# Antibody Fv designs against a Bacillaceae universal stress protein

The target was a protein of the universal stress protein family from Bacillaceae.

Target sequence: MFKRILLASDGSEHAAKATEKAVQLAQLTENSFIQVIYAVEGDSRLKSLSRDEERESRIHTTDEILKQGNVEYEITFMHGDAAKTVIQFANQNSFDLVVIGSRGLNPVKGMLLGSVSSKIAQQVTIPVLIVK

Starting heavy and light chains, each numbered sequentially: VH: EVQLVESGGGLVQPGGSLRLSCAASGFKVRRYEMHWVRQAPGKGLEWVGLIYPIIGLSIYDPKFQDRATISADNSKNTAYLQMNSLRAEDTAVYYCARFFFSPFDYWGQGTLVTVSS VL: DIQMTQSPSSLSASVGDRVTITCRASRDIDNELNWYQQKPGKAPKVLIYYADNLEEGVPSRFSGSGSGTDYTLTISSLQPEDFATYYCLQYSSYPWTFGQGTKVEIK

In silico complex, binder last:
């Protein structure tokens, strides 16, 4: 039973699928909680609007899925090496499961896993669910 | 409505220690990166390090690694910078700042630390 | 460490002048660079983020440009309130590093 779930998201389609699966798993357990680590790297070309509008657009899909799932959650924002941060957080804290998408925003054609997901799967010491 | 207030600066003797506080309002510190930046009198800006308060992970400029500790108390909505083995060159105004998509959308007003005999 | 070389270290200019300040990184920083304005006794204030994006509320006379290792802040027509010290910051790699600063003084 997965009571404390760590979800990594970058706002990609794969992250959205991972978010949906994390919600479904959390709904199977009473008093479950999803901690989201949201990687905030973005496309510099889309900066003609206010910073607040852009921030909301980047997290909207992840937040919407979590709200509609009616689960307890919190989104924490981070910059920098997402794989290293998720690995350290999962290995140094009391989580039951890490949930990640198989790829990020810029998938490499022909690759089974993105570089972030591959590192997390290799180095996290608790169960990892990779959602395709 | 977002506000950062540093405190805990003052006069310290060489070799001493000091803990600076960064009290936040208008947001939860546990949801953001919190950074410390300092500026010696008449000098430029210098990045000290950061914390991810929710995960307790801190990253430092290597020159502070063995003397600085950045921490947070999420229940007090406050970040901290502990400096040990202080030297004259640590005399500076110390700022805390919030990262959200970009460094830094909010800064405190700074707290002065003076290291002198 | 990525070294940021900012130039000039100071300049004197008149109201209405075009001012250009440059930062050069020792390695490619992929536009992860901000520009700040700092007035005496105040905290720095973001002007430009991610190399060329104008921060909300910042006058349009400020603009950023560049890519790779070379970045520029331009003030198209200097105003009295623009006399300050300007800094760049790279946040591509830890430790994050500022340029040395450029003091813009009234002529």
């Amino acid at each position: 039973m997965f009571k404390r779930i760590l979800l990594a998201s970058d706002g990609s389609e794969h992250a959205a699928k991972a978010t949906e699966k994390a919600v479904q798993l959390a709904q199977l357990t009473e008093n479950s909680f999803i901690q989201v680590i949201y990687a905030v790297e973005g496309d510099s070309r889309l900066k003609s609007l206010s910073r607040d509008e852009e921030r909301e657009s980047r997290i909207h899909t992840t937040d919407e899925i979590l709200k509609q799932g009616n689960v307890e959650y919190e989104i924490t924002f981070m910059h920098g090496d997402a794989a290293k941060t998720v690995i350290q957080f999962a290995n140094q804290n009391s989580f039951d499961l890490v949930v990640i998408g198989s790829r990020g925003l810029n998938p490499v054609k022909g690759m089974l896993l993105g570089s972030v997901s591959s590192k997390i799967a290799q180095q996290v010491t608790i169960p990892v669910l990779i959602v395709k | 409505e977002v506000q950062l207030v540093e405190s805990g600066g003052g006069l310290v003797q060489p070799g001493g220690s000091l803990r600076l506080s960064c009290a936040a309002s208008g947001f939860k510190v546990r949801r953001y990166e919190m950074h410390w930046v300092r500026q010696a009198p008449g000098k430029g800006l210098e990045w000290v390090g950061l914390i991810y308060p929710i995960i307790g992970l801190s990253i430092y400029d290597p020159k502070f690694q063995d003397r600085a500790t950045i921490s947070a108390d999420n229940s007090k909505n406050t970040a901290y910078l502990q400096m040990n083995s202080l030297r004259a060159e640590d005399t500076a105004v110390y700022y805390c700042a919030r990262f959200f998509f970009s460094p830094f959308d909010y800064w405190g007003q700074g707290t002065l630390v003076t290291v002198s005999s | 460490d990525i070294q940021m070389t900012q130039s000039p270290s100071s300049l004197s200019a008149s109201v209405g002048d075009r001012v250009t300040i440059t930062c050069r990184a020792s390695r490619d920083i992929d536009n992860e660079l901000n520009w700040y304005q700092q007035k005496p006794g105040k905290a720095p204030k973001v002007l430009i983020y991610y190399a060329d994006n104008l921060e909300e509320g910042v006058p349009s006379r400020f603009s950023g440009s560049g890519s790779g290792t070379d970045y520029t802040l331009t003030i198209s027509s200097l105003q009295p309130e623009d006399f300050a010290t300007y800094y760049c910051l790279q946040y591509s790699s830890y430790p994050w590093t500022f340029g040395q600063g450029t003091k813009v003084e009234i002529k």

All structures and changes in binding described here were predicted by computation, and none was confirmed by measurement.

## Heavy F99D

Following heavy F99D, the complex with the target was predicted to be far less stable. In the starting design, this CDR-H3 phenylalanine rested against target V40 and H79. With aspartate there, the antibody could not be placed reliably. The swap removed a broad nonpolar face and introduced a charge that is costly to shield from water, either of which could have hurt beside a valine. The starting design remained the parent sequence.

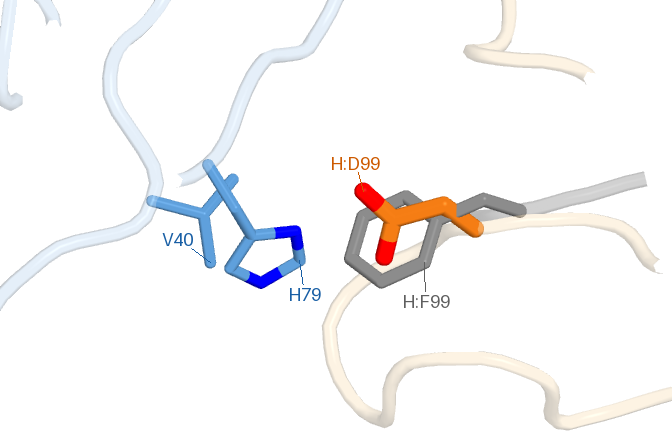
Heavy F99D beside target V40 and H79, with the old side chain in gray, the new one in orange and target residues in blue. Each close-up shows one of several predicted models, with close polar atoms joined by dashes; the discussion ignores those that don't recur across predictions.

## Heavy I54T

The heavy I54T variant was predicted to bind less strongly than the parent sequence. The isoleucine, in CDR-H2, had touched target Q35, T76 and F89, whereas the variant had no dependable binding geometry. Threonine keeps the branched shape but is smaller and more polar, so poorer nonpolar contact was a plausible cause in this background. The swap was not kept.

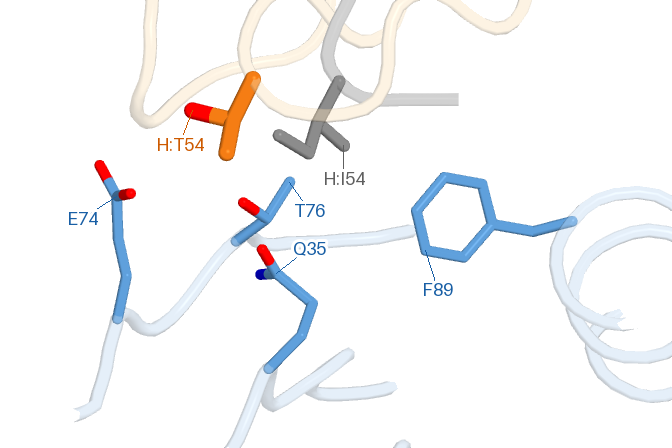
Heavy I54T with target Q35, E74, T76 and F89.

## Heavy S102E

The heavy S102E variant was predicted to bind the target better. Serine at this CDR-H3 position had no lasting contact, while glutamate formed a salt bridge and a backbone hydrogen bond with target R51. Nearby, heavy F100 gained a backbone hydrogen bond to target R55, heavy D105 came against the same arginine, and light Y49 hydrogen-bonded to target E54. Heavy I54 lost target Q35, and light Y50 lost target S44.

A longer, acidic side chain apparently suited this arginine-rich helix of the target. The design became the parent sequence.

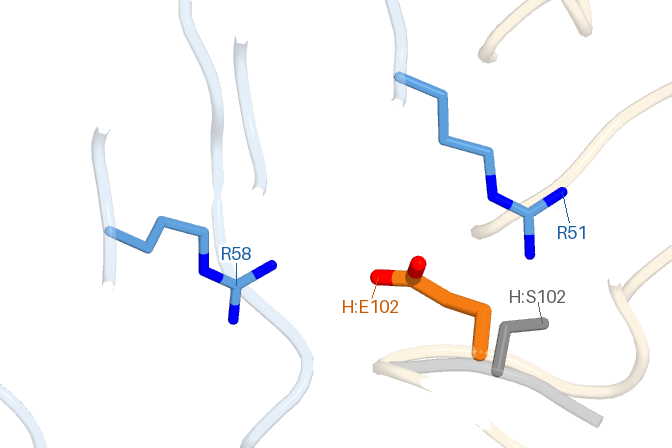
Heavy S102E with target R51 and R58.

## Heavy Y32M and light Y50K

Under heavy Y32M and light Y50K, the computed affinity moved downward. Heavy Y32 in CDR-H1 had lain against target F77, which methionine only grazed. Light Y50 in CDR-L2 had covered target G42 and D43, while lysine merely brushed target E41 and D43 and formed no salt bridge with either.

New contacts from CDR-H3, including a salt bridge between heavy E102 and target R55, did not appear to compensate. The loss of either ring could have been responsible, and neither swap was carried forward.

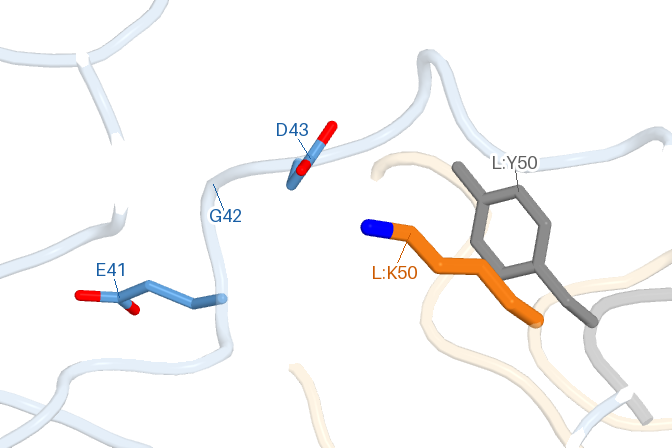
Light Y50K with target E41, G42 and D43.

## Heavy R30K

In the heavy R30K variant, the binder's modelled hold on the target was weaker. Lysine preserved this CDR-H1 position's salt bridge with target E74, and a backbone hydrogen bond to target T76 appeared. Elsewhere, heavy E102 paired with target R55 and light W96 settled against target H79, while heavy I54 lost target F89 and heavy D105 lost target R55. These mixed changes did not explain the outcome, but keeping the charge was evidently not enough. Arginine stayed.

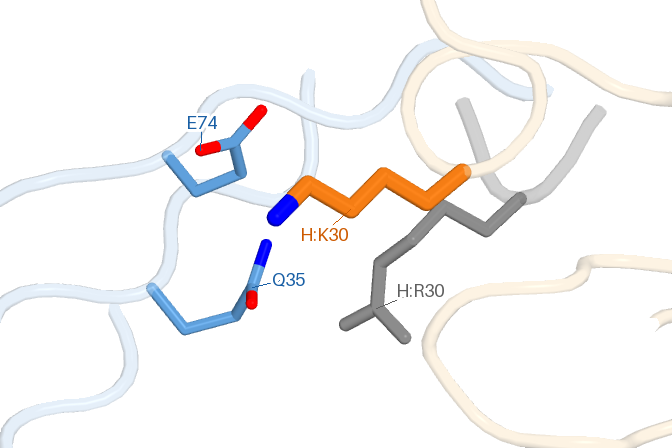
Heavy R30K with target Q35 and E74.

## Heavy F101N

Heavy F101N was predicted to impair binding severely. This CDR-H3 phenylalanine had nestled among target Y38, V40, R55, R58 and I59, where a strand and its adjoining loop met a helix. The asparagine variant gave no trustworthy complex. A small polar amide presumably could not replace a ring lying against nonpolar residues and the aliphatic stems of arginines. The parent sequence was unchanged.

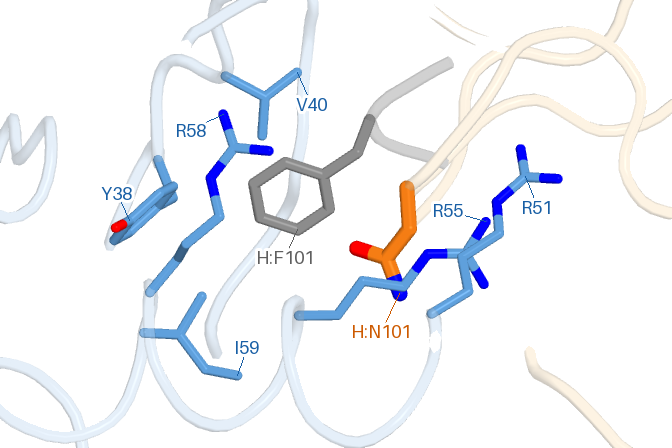
Heavy F101N laid onto the parent sequence's pose, with target Y38, V40, R55, R58 and I59.

## Heavy Y52V and heavy E102V

Following heavy Y52V and E102V, the modelled complex was less stable. Heavy Y52 in CDR-H2 had pressed on target M78 and hydrogen-bonded to the backbone of target H79, but valine made no persistent contact. Heavy V102 gave up the glutamate's bonds to target R51 and only skimmed target R55.

The antibody also shifted, making new CDR-H3 contacts but losing the backbone hydrogen bond from heavy F100 to target R55. Each swap removed polar interactions that a valine side chain cannot supply, so both may have contributed. Both were dropped.

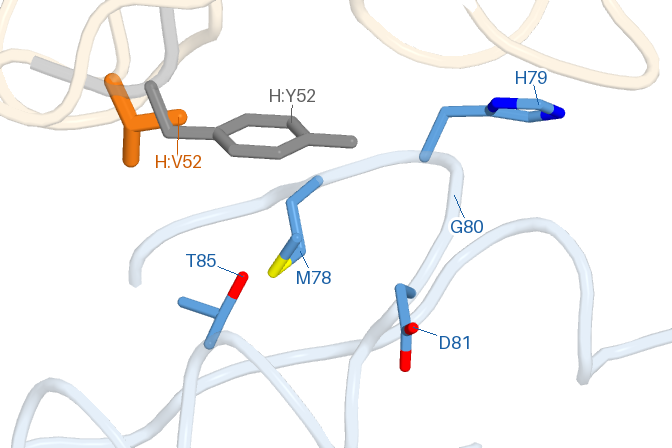
Heavy Y52V with target M78, H79, G80, D81 and T85.

## Heavy Y32I

The heavy Y32I variant was expected to bind far less strongly. Like methionine before it, isoleucine scarcely reached target F77. The neighbouring heavy E33 also lost its packing against target M78 and H79, and heavy F101 exchanged target I59 for F77. This single swap suggested that the tyrosine both supplied an aromatic partner for target F77 and helped seat the adjacent part of CDR-H1. Tyrosine was retained.

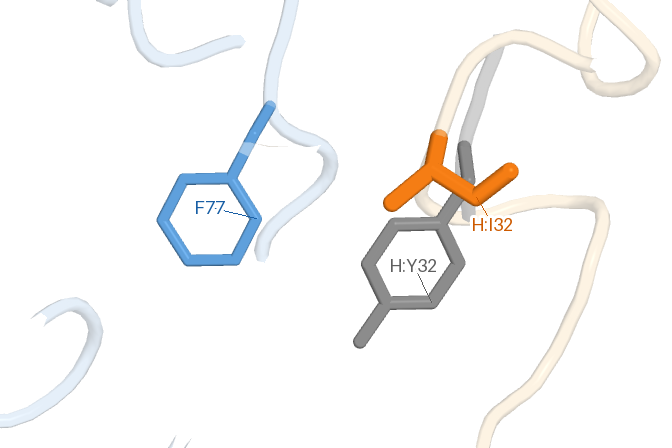
Heavy Y32I with target F77.

## Heavy Y52G

The heavy Y52G variant bound the target far worse in the prediction, and its position on the target was uncertain. Glycine left nothing to cover target M78 or reach the backbone of target H79, and it may also have loosened CDR-H2. Together with the earlier valine design, this pointed to a need for tyrosine's reach and hydrogen bonding. The swap was discarded.

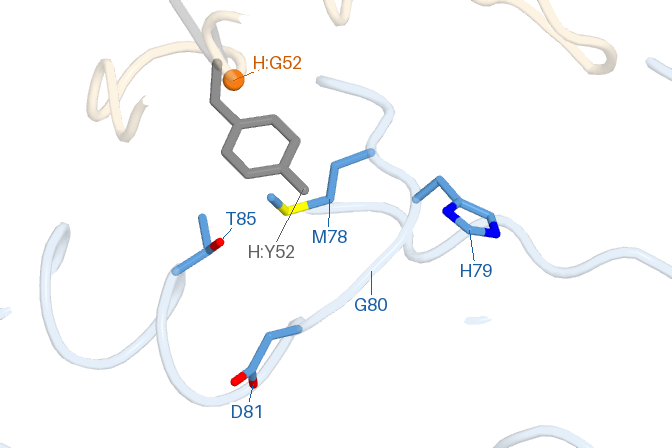
Heavy Y52G laid onto the parent sequence's pose, with target M78, H79, G80, D81 and T85.

## Heavy I55K

Under heavy I55K, the predicted affinity fell steeply. The CDR-H2 isoleucine had sat against T85 and F89 on a target helix, and no reliable arrangement emerged with lysine. The likely difficulty was a flexible, charged side chain on a largely nonpolar patch that had suited a compact hydrocarbon. Isoleucine stayed in the parent sequence.

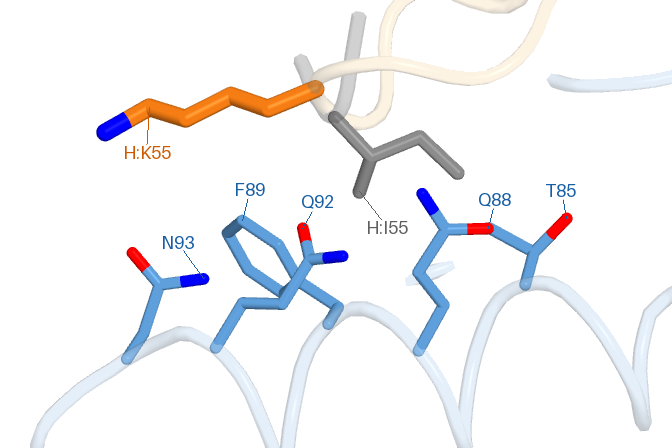
Heavy I55K laid onto the parent sequence's pose, with target T85, Q88, F89, Q92 and N93.

## Light W96F

In the light W96F variant, the binder's predicted hold on the target was stronger. Both rings at this CDR-L3 position made only glancing contact with target H79, so the direct contact did not explain the gain. Elsewhere, light Y94 gained a hydrogen bond to the backbone of target H79, heavy E102 formed a salt bridge with target R55, and heavy R98 no longer sat near that like charge. Heavy F99 lost contact with target V40, as did heavy D105 with target R55.

The smaller ring may have let the surrounding loops settle more favorably. Light W96F joined heavy S102E in the parent sequence.

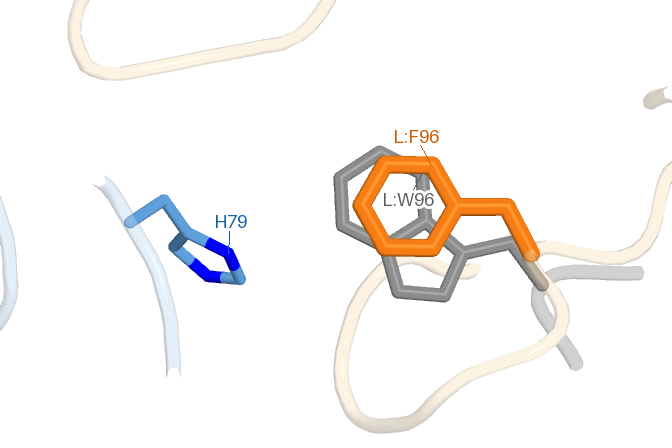
Light W96F with target H79.

## Heavy I54T and light Y94D

Together, heavy I54T and light Y94D were predicted to improve binding. Heavy T54 kept the contact with target T76 but gave up target F89. In CDR-L3, light Y94 had hydrogen-bonded to the backbone of target H79, whereas aspartate bonded to its side chain. Heavy E33 gained a hydrogen bond to that histidine too.

Carboxylates are good acceptors for a histidine ring's NH groups. Since heavy I54T alone had fared worse earlier, light Y94D was the likelier source of the gain, but it was never tried alone and the parent sequence had changed in between. Both swaps were carried forward.

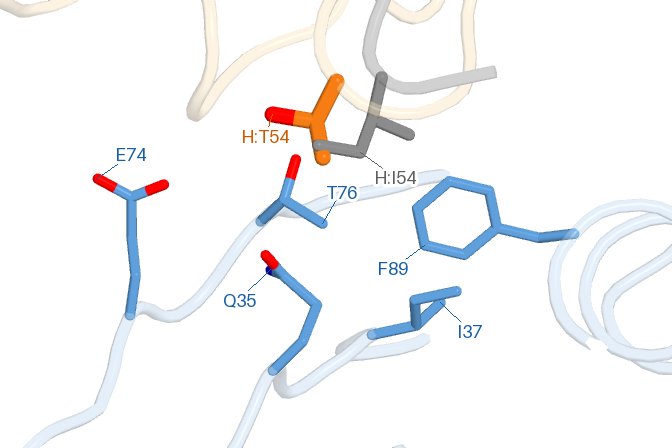
Heavy I54T with target Q35, I37, E74, T76 and F89.

## Heavy Y32N and heavy T54V

Following heavy Y32N and T54V, the complex was computed to be far less stable. Asparagine hardly met target F77, while valine touched target T76 as threonine had. Heavy R31 moved its packing from target E74 to F77, and heavy I55 lost target T85. The weakened contact between heavy position 32 and target F77 echoed the methionine and isoleucine designs, making Y32N the stronger suspect, although a cost from T54V could not be excluded. Neither was kept.

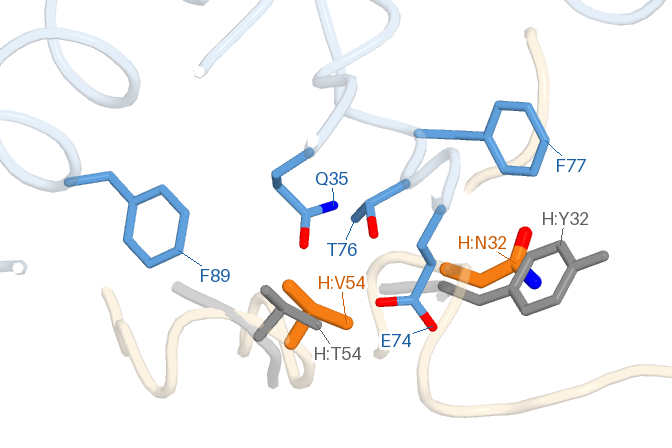
Heavy T54V and Y32N with target Q35, E74, T76, F77 and F89.

## Heavy L50H and heavy F101V

The variant with heavy L50H and F101V was predicted to bind far less strongly. Heavy L50 in CDR-H2 had only a marginal contact with target H79, and histidine held no steady contact at all. Heavy V101 touched target L46 and R55 but lost the phenylalanine's contacts with target Y38, V40, R58 and I59.

The antibody moved on the target, and heavy E33 and I55 parted from target M78 and T85, respectively. New polar contacts, including a salt bridge from heavy R98 to target D52, did not rescue it. Losing the large ring fitted the earlier heavy F101N result, though L50H may also have mattered. The parent sequence stood.

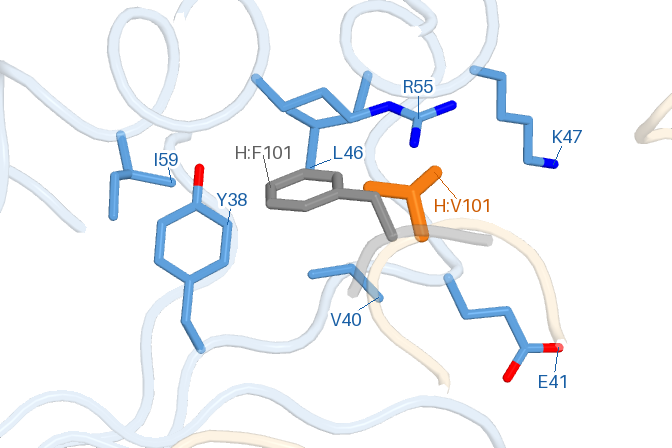
Heavy F101V with target Y38, V40, L46, R55 and I59.

## Light S93D

The light S93D variant was predicted to bind the target about as well as the parent sequence. Neither serine nor aspartate at this CDR-L3 position made a sustained contact. Unlike the adjacent light D94, the added acid had no partner on the target, which probably accounted for the lack of effect. The swap was not adopted.

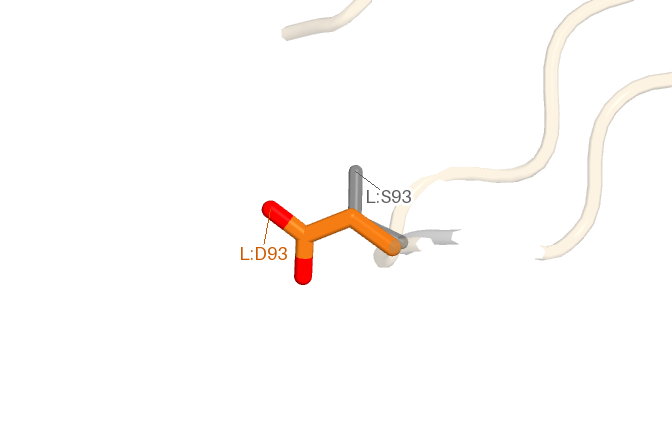
Light S93D, with no target residue close enough to be drawn.

## The resulting design

The best design carried heavy I54T and S102E with light Y94D and W96F. It was predicted to bind far better than the starting design, and its interface was modelled with confidence.

Final sequences: VH: EVQLVESGGGLVQPGGSLRLSCAASGFKVRRYEMHWVRQAPGKGLEWVGLIYPTIGLSIYDPKFQDRATISADNSKNTAYLQMNSLRAEDTAVYYCARFFFEPFDYWGQGTLVTVSS VL: DIQMTQSPSSLSASVGDRVTITCRASRDIDNELNWYQQKPGKAPKVLIYYADNLEEGVPSRFSGSGSGTDYTLTISSLQPEDFATYYCLQYSSDPFTFGQGTKVEIK

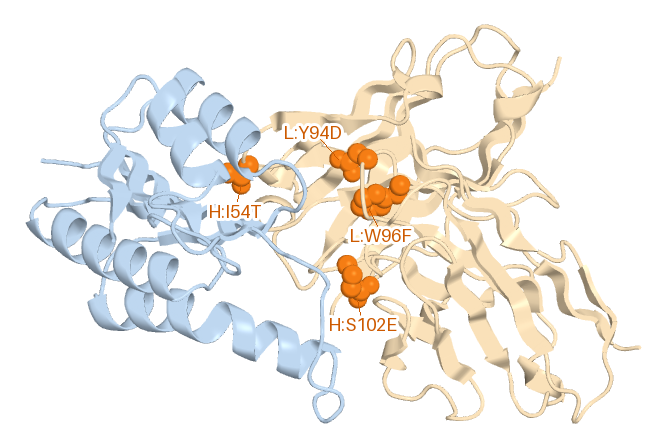
The whole final complex, with the target in pale blue, the binder in pale orange and the side chains that differ from the start as orange spheres.

## What the predictions favored on this target

The predictions favored an aromatic centre: heavy F101 among target Y38, V40 and the R55 to I59 helix, heavy F99 against target V40 and H79, heavy Y32 against target F77, and heavy Y52 at target M78 and H79. Beside it, they favored nonpolar heavy I55 on target T85 and F89, and arginine over lysine at heavy position 30, opposite target E74.

Acidic side chains were favored where they had a partner, with heavy E102 facing target R51 and R55, and light D94 joining heavy E33 at target H79. Phenylalanine was preferred to tryptophan at light position 96. Threonine at heavy position 54 was acceptable in the final combination but showed no benefit alone.

The predictions argued against replacing the central rings with smaller or nonaromatic side chains and against placing charges on the nonpolar contacts. They gave no reason to add a charge where no target residue was within reach.